Side-chain requirements of a nanobody against Dendrolimus Odorant Binding Protein 27

The site studied on Odorant Binding Protein 27 from Dendrolimus posed a problem of mixed chemistry. Its largely helical surface placed aliphatic and aromatic side chains among glutamines, several acidic residues and a lysine, so a binder had to cover nonpolar surface while accommodating the polar groups around it. The binder was a nanobody of 116 residues, numbered sequentially along its chain rather than by an antibody convention. All structures and changes in binding described here were computed predictions, and none was measured.

Target sequence: MSLVTKIVFILTLGFASSQIGNRRPLHLPAELNAQFDAIAHECIKKTNNTERVWTLFKKHTFEDSDEYKRFIYCGLTTSQFYAENGVPVLEKLFELFKDDDVRQVFNNCRASLVITTPVETASSYFKCYIENSPVYMALT

Starting nanobody sequence: EVQLQASGGGLVQAGGSLRLSCAASRSISSVLTAGWYRQAPGKQRELVASIFINGAIKYPDSVKGRFAISRDNAENTVYLQMNSLKPEDTAVYYCNTKRGFFEEFWGQGTQVTVSS

This is the structural model for those sequences.
């Protein structure tokens, strides 16, 4: 395999920026799991996506694609964790995320957030969370 | 803010039917969950039906097969069809919507009385 082939392969993989790794699970009550599942499938339908985007979300993965970004925006605003302009609502996120280390990630990601279009604002914040969080949501 | 107006209660003989309506002041197409609860005197409020944003529906065993929840997004209304009513269904019925995971709105109650 040539060096050029290795470089292209690495750049292609750059679209998927994180997975569970060494993160610890945040376990959710059954009602919240059901609500996340309902929102995800409503947003799959609304954004003309497939089950693939829900699988990526459950694996703690950000994908730099228009279809994934639209799905993320739909889900996070429908749940009201993010406002309609794509800006996170930290008070509501902190209802779910209680530990100081992940809260610091949310604060740091908010401090560096550049507000642009609603979809890009939401997805850039979500990407920051995905890449920096010490926890993942243990969805069923 | 969402305001909910419940109606359709009344007095009915055992075995009879009633249809409750819950009119919302804003669109219900984007709420996470809409539902009906009931509270009899001296008892805790209990869930009787819920419908999720994606259309999934849940009932407790006490009403399953007898009650049917539905929604009409064009009319911003949630319905509860109650069939085969029993005296133990006597309660004040409340409708509820959940917007976001931790935001709830409640309607005023409507009395349902089932006589034997």

In the starting model, the binder's Leu32 in CDR1 lay against target Ile39 and Thr78, while CDR2 residues Phe52, Ile53 and Asn54 gathered around target Ala38. In CDR3, Lys98 formed a salt bridge with target Glu31, and the backbone of Gly100 hydrogen-bonded to target Gln80. The binder's Phe101 contacted target Leu32, Gln35, Phe36, Ile39, Ser79 and Phe81, and its Phe102 rested on target Phe81 and Glu95. Each mutant was built from, and compared with, the best design up to that point, called the baseline. Replacements always refer to the binder.

The first mutant changed Phe52 to Leu in CDR2, and its predicted affinity was higher. Leucine covered the same target residues as the ring had, Ala34 and Ala38, suggesting that a smaller aliphatic group sufficed against these short side chains. Elsewhere, the binder's Leu32 exchanged target Thr78 for Gln35, and Phe102 gained contact with target Gln80 and Lys92. The benefit may have come from this resettling of the interface. The mutant became the baseline.

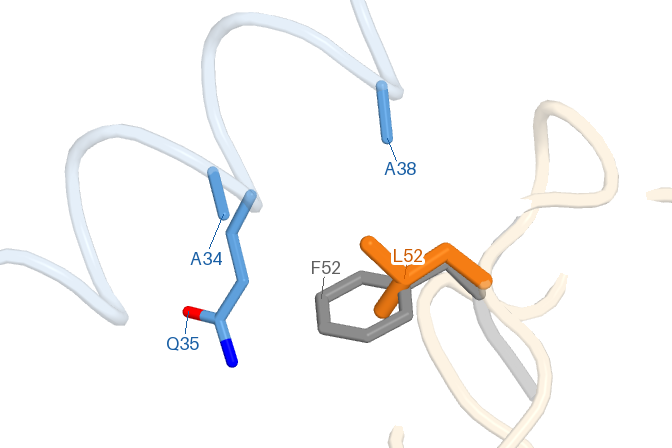
Phe52 to Leu beside target Ala34, Gln35 and Ala38, with the old side chain in gray, the new one in orange and target residues in blue. These views use one predicted model apiece and draw its polar contacts as dashes; the discussion ignores those that don't recur across predictions.

Replacing Thr33 with Ala in CDR1 was predicted to be neutral. The threonine had only grazed target Gln35, and alanine made no persistent contact, so there was apparently little to lose. The baseline retained Thr33.

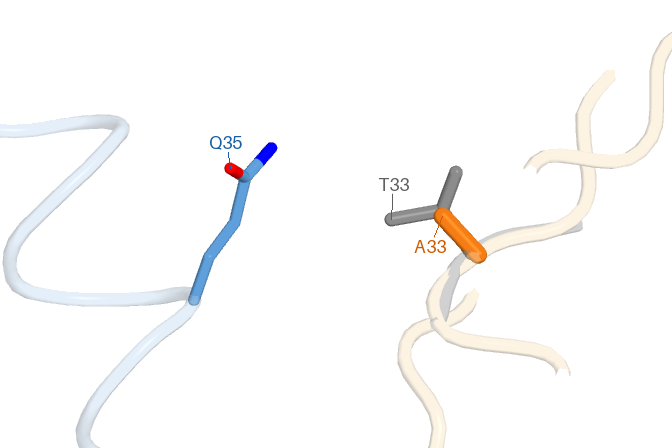
Thr33 to Ala, shown with target Gln35.

With Asn54 changed to Leu in CDR2, the modelled interaction became much weaker. Asparagine had rested on target Ala38, but the mutant could not be placed reliably on the target. Because that alanine lay between acidic residues on its helix, a larger, wholly nonpolar side chain may have suited the surroundings poorly. The replacement was discarded.

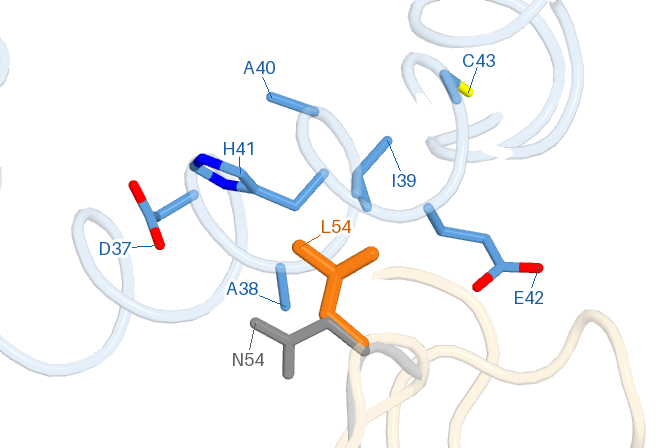
Asn54 to Leu laid onto the earlier design's pose, near target Asp37, Ala38, His41 and Glu42.

The next mutant combined Asn54 to Asp with Glu103 to Asp in CDR3, and was expected to enhance affinity. Asp54 kept the size of asparagine and its contact with target Ala38, although it brought a like charge close to target Asp37. Asp103 preserved the glutamate's hydrogen bond and packing with target Gln80 and added a backbone hydrogen bond to it. Binder Arg99 and Phe102 also gained backbone hydrogen bonds to Gln80. The shorter acid plausibly let CDR3 settle around this glutamine, but neither replacement was tested alone. Both entered the baseline.

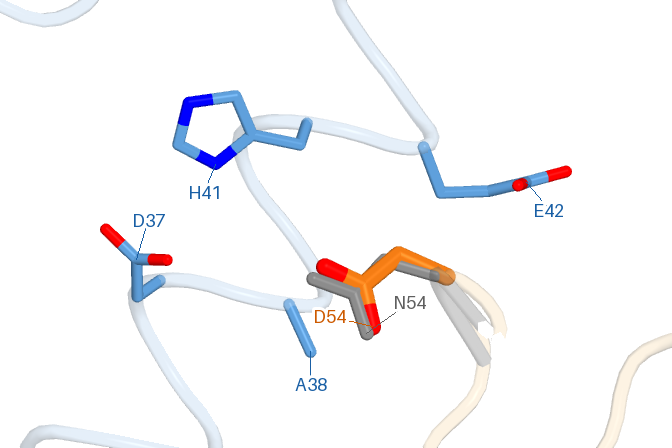
Asn54 to Asp, shown with target Asp37, Ala38, His41 and Glu42.

Changing Phe102 to Val in CDR3 was predicted to impair binding. Valine still met target Lys92 and Glu95, but lost the packing on Gln80 and Phe81 and the backbone hydrogen bond to Gln80. Binder Arg99 and Asp103 each lost a hydrogen bond to that glutamine as well, which suggested that the ring helped position the loop. A new hydrogen bond from Lys98 to target Gln35 and a salt bridge from Asp103 to target Lys92 evidently did not compensate, and Phe102 stayed.

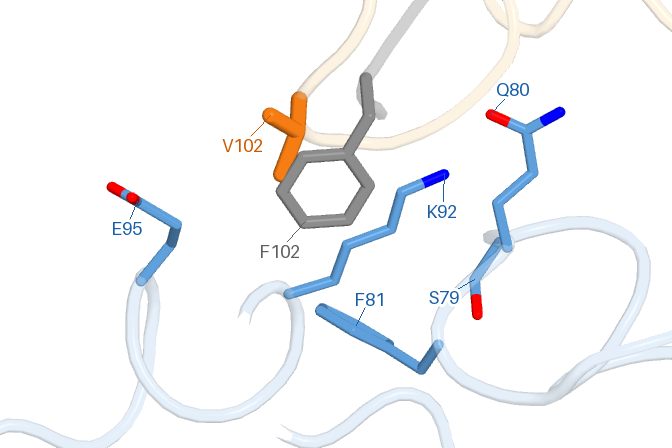
Phe102 to Val among target Gln80, Phe81, Lys92 and Glu95.

Phe102 to Asp gave a far lower predicted affinity. No dependable pose emerged, so its contacts could not be examined. A short carboxylate would be a poor substitute for a ring against target Phe81, and might be repelled by Glu95 despite the nearby Lys92. The baseline was unchanged.

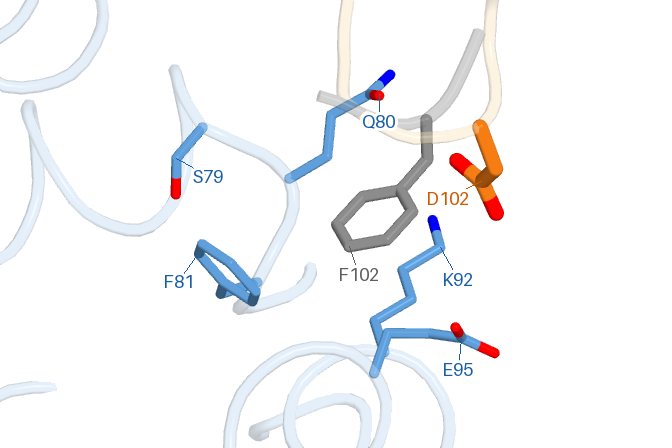
Phe102 to Asp laid onto the earlier design's pose, with target Gln80, Phe81, Lys92 and Glu95.

Val31 to Leu in CDR1, together with Ala56 to Ser in CDR2, was predicted to be beneficial. Neither position touched the target consistently before or after, and the only new contact was a hydrogen bond from binder Lys98 to target Gln35. An indirect effect on loop shape was possible, but the contacts did not establish a cause or distinguish between the replacements. Both were carried into the new baseline.

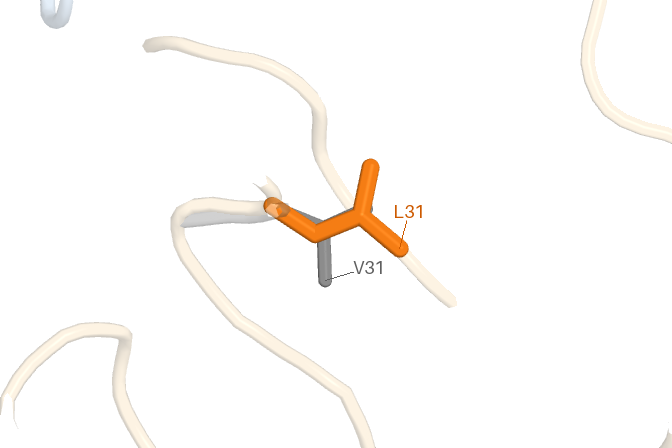
Val31 to Leu, with no target residue close enough to be drawn.

A mutant pairing Ile57 to Leu in CDR2 with Phe102 to Val was expected to reduce affinity sharply. Position 57 made no lasting target contact with either side chain. Val102 touched only target Gln80, giving up Phe81, Lys92 and Glu95, and the hydrogen bonds to Gln80 seen lost with valine earlier disappeared again. Removal of the ring was the likelier cause, although a contribution from Leu57 could not be excluded. Neither replacement was kept.

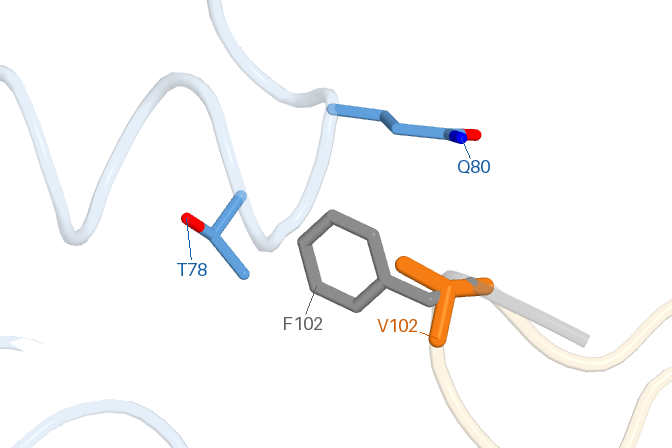
Phe102 to Val with the old binder laid onto the new pose, beside target Thr78 and Gln80.

When Asp54 to Tyr was combined with Phe101 to Tyr in CDR3, the modelled interaction weakened greatly. In the baseline, Asp54 lay on target Ala38, while Phe101 occupied the mostly nonpolar patch around target Phe36, Ile39 and Phe81 and formed a backbone-to-backbone hydrogen bond with Ser79. The mutant had no trustworthy pose. Either the bulk at position 54 or the hydroxyl at position 101 could have been responsible, and the pair was rejected.

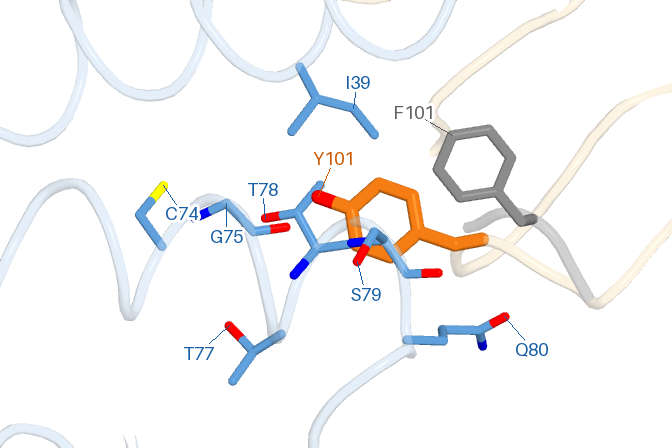
Phe101 to Tyr laid onto the earlier design's pose, near target Ile39, Thr78, Ser79 and Gln80.

Thr33 to Ala with Phe102 to Val lowered predicted affinity. Thr33 by now packed against target Gln35, a contact that alanine gave up. Val102 retained target Lys92 and Glu95 but left Gln80 and Phe81. Binder Arg99 packed on Gln80 instead of hydrogen-bonding to it, and Asp103 traded its hydrogen bond there for a salt bridge with Lys92. The resemblance to the earlier valine mutants pointed to position 102, and the baseline stood.

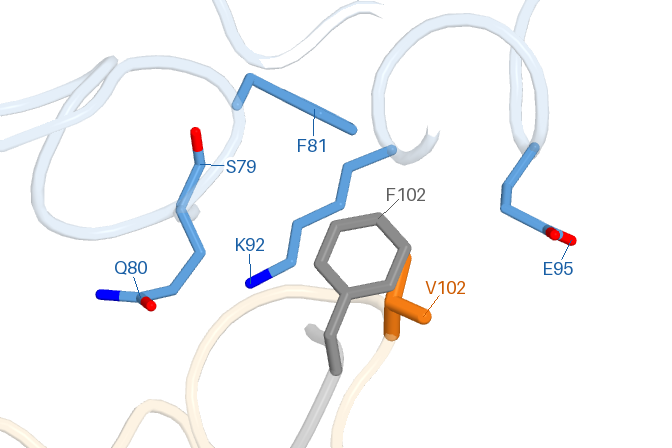
Phe102 to Val, shown with target Ser79, Gln80, Phe81, Lys92 and Glu95.

The adjacent CDR3 replacements Arg99 to Lys and Gly100 to Gln were predicted to be strongly deleterious. Glycine had only brushed target Thr78, Ser79 and Gln80, whereas Gln100 packed on Gln80 and hydrogen-bonded to it and to Lys92. However, Lys99 lost the arginine's backbone bond to Gln80, Phe101 lost its backbone bond to Ser79, and binder Leu32 and Lys98 both left target Gln35. Lys98 paired instead with target Glu31, which binder Glu104 also approached with a like charge, and Phe102 reached target Leu32. The loop had apparently shifted, perhaps because it needed glycine's flexibility, though the two replacements were not separated. Both were dropped.

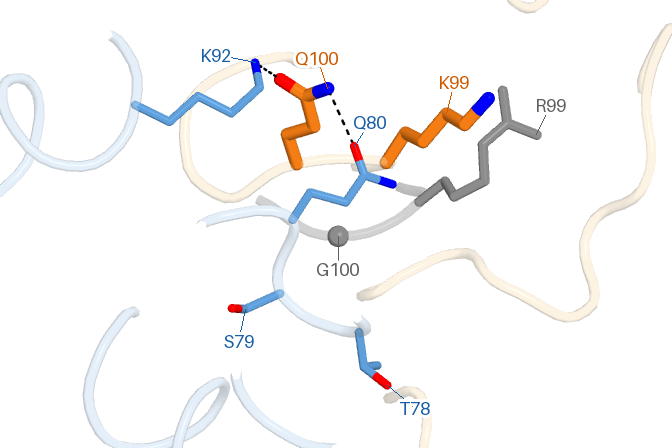
Gly100 to Gln and Arg99 to Lys, with target Thr78, Ser79, Gln80 and Lys92.

Phe102 to Val, made alone in the current baseline, was predicted to impair binding severely. Packing on target Gln80 and Phe81 was again lost, along with the Gln80 hydrogen bonds from binder residues 99, 102 and 103, while Asp103 turned to target Lys92. Valine alone was thus sufficient for a large predicted loss, and was not adopted. The contacts did not explain why the penalty had been milder alongside Ala33.

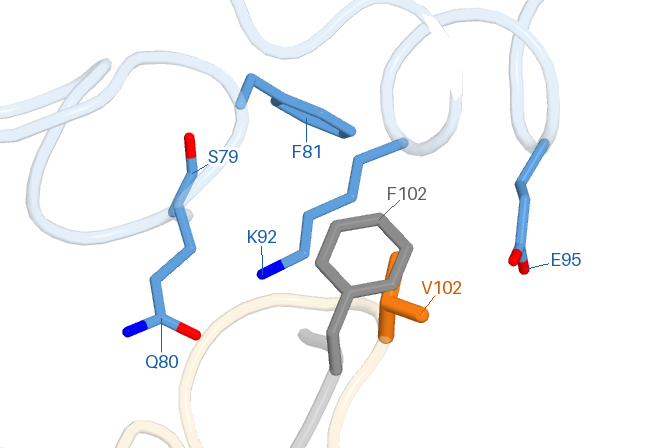
The single replacement Phe102 to Val, beside target Gln80, Phe81, Lys92 and Glu95.

Predicted affinity was much lower when the binder's Ala34 to Val in CDR1 accompanied Phe102 to Val. Neither side chain at position 34 engaged the target steadily, and the CDR3 contacts changed just as with Val102 alone. The CDR1 replacement therefore offered no evident rescue, and the mutant was set aside.

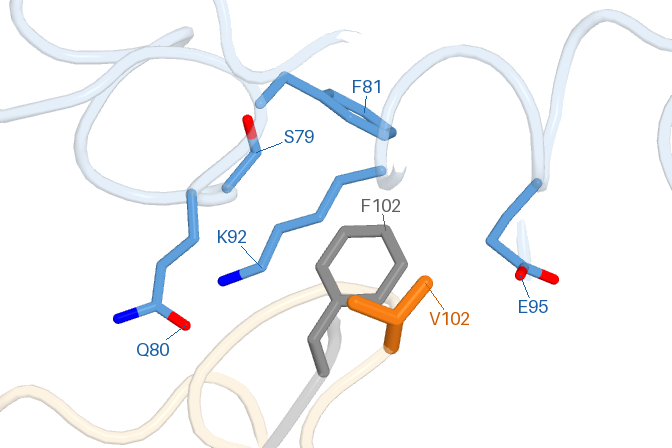
Phe102 to Val from the double mutant, with target Ser79, Gln80, Phe81, Lys92 and Glu95.

Phe102 to Lys with Asp103 to Ser was expected to reduce affinity greatly. The baseline residues had both hydrogen-bonded to target Gln80, and the mutant yielded no reliable binding geometry. Lysine could in principle pair with target Glu95, but it would also approach Lys92 and offer no ring to Phe81. The effect of serine could not be judged separately, and neither replacement was retained.

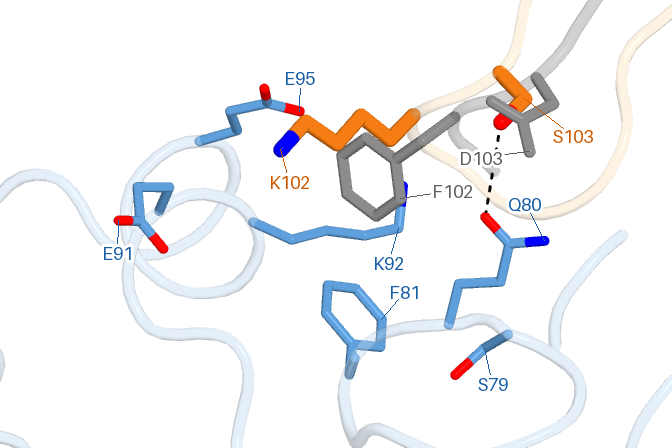
Phe102 to Lys and Asp103 to Ser, near target Gln80, Phe81, Glu91, Lys92 and Glu95.

Phe101 to Tyr on its own made the modelled interaction far weaker. The complex could not be modelled with confidence, although the only addition was a hydroxyl. The patch formed by target Leu32, Phe36, Ile39 and Phe81 probably lacked the room or the hydrogen-bond partner for that group. This replacement was enough to account for the earlier double-tyrosine result, leaving the effect of Tyr54 unknown. Phe101 was kept.

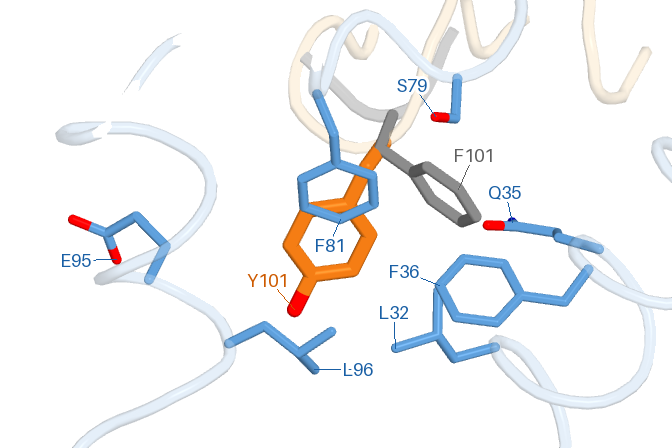
Phe101 to Tyr, shown with target Leu32, Gln35, Phe36, Ser79 and Phe81.

Phe102 to Glu was predicted to be highly deleterious. As with aspartate, no credible pose remained in place of the ring's contacts with target Gln80, Phe81, Lys92 and Glu95. The longer acid's similar result suggested that greater reach could not make up for adding charge and removing aromatic surface. The baseline kept Phe102.

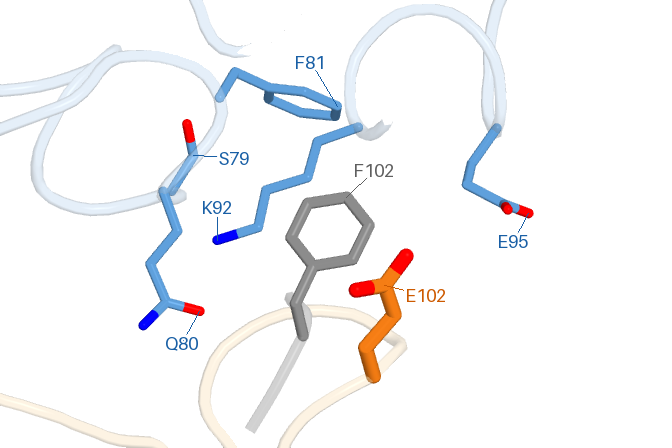
Phe102 to Glu laid onto the earlier design's pose, with target Gln80, Phe81, Lys92 and Glu95.

The best design overall carried Val31 to Leu, Phe52 to Leu, Asn54 to Asp, Ala56 to Ser and Glu103 to Asp. Its predicted affinity was far higher than that of the starting nanobody, and its interface was modelled with confidence.

Final nanobody sequence: EVQLQASGGGLVQAGGSLRLSCAASRSISSLLTAGWYRQAPGKQRELVASILIDGSIKYPDSVKGRFAISRDNAENTVYLQMNSLKPEDTAVYYCNTKRGFFDEFWGQGTQVTVSS

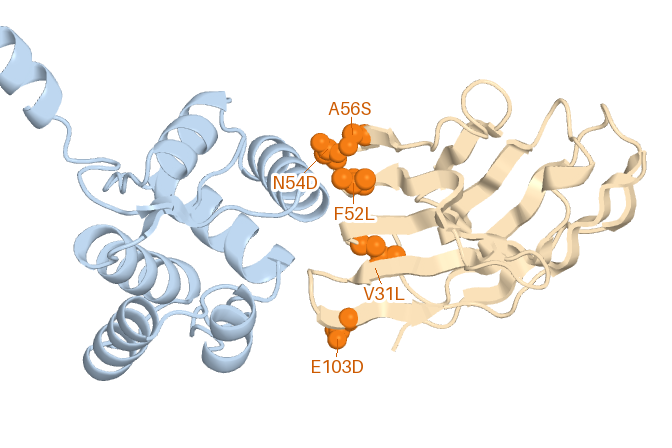
The whole final complex, with the target in pale blue, the binder in pale orange and the side chains that differ from the start as orange spheres.

Taken together, the predictions favored an interface carried by two phenylalanines in CDR3. Binder position 101 called for an unsubstituted ring against target Leu32, Phe36, Ile39 and Phe81, and position 102 for a ring spanning target Gln80, Phe81, Lys92 and Glu95. Around them, the favored loop kept Arg99 and Gly100, had Asp103, and made hydrogen bonds to target Gln35, Ser79 and Gln80. In CDR2, the models favored aliphatic Leu52 and a small polar residue at position 54 against target Ala38, with the untested Ile53 between them. Leu32 and Thr33 in CDR1 added packing on target Gln35, while Leu31 and Ser56 were favored as a pair without direct contact. The changes to avoid, on these predictions, were tyrosine at 101, valine or charged side chains at 102, leucine at 54, and the combination of Lys99 with Gln100, whose new polar contacts came at the expense of those the loop already made.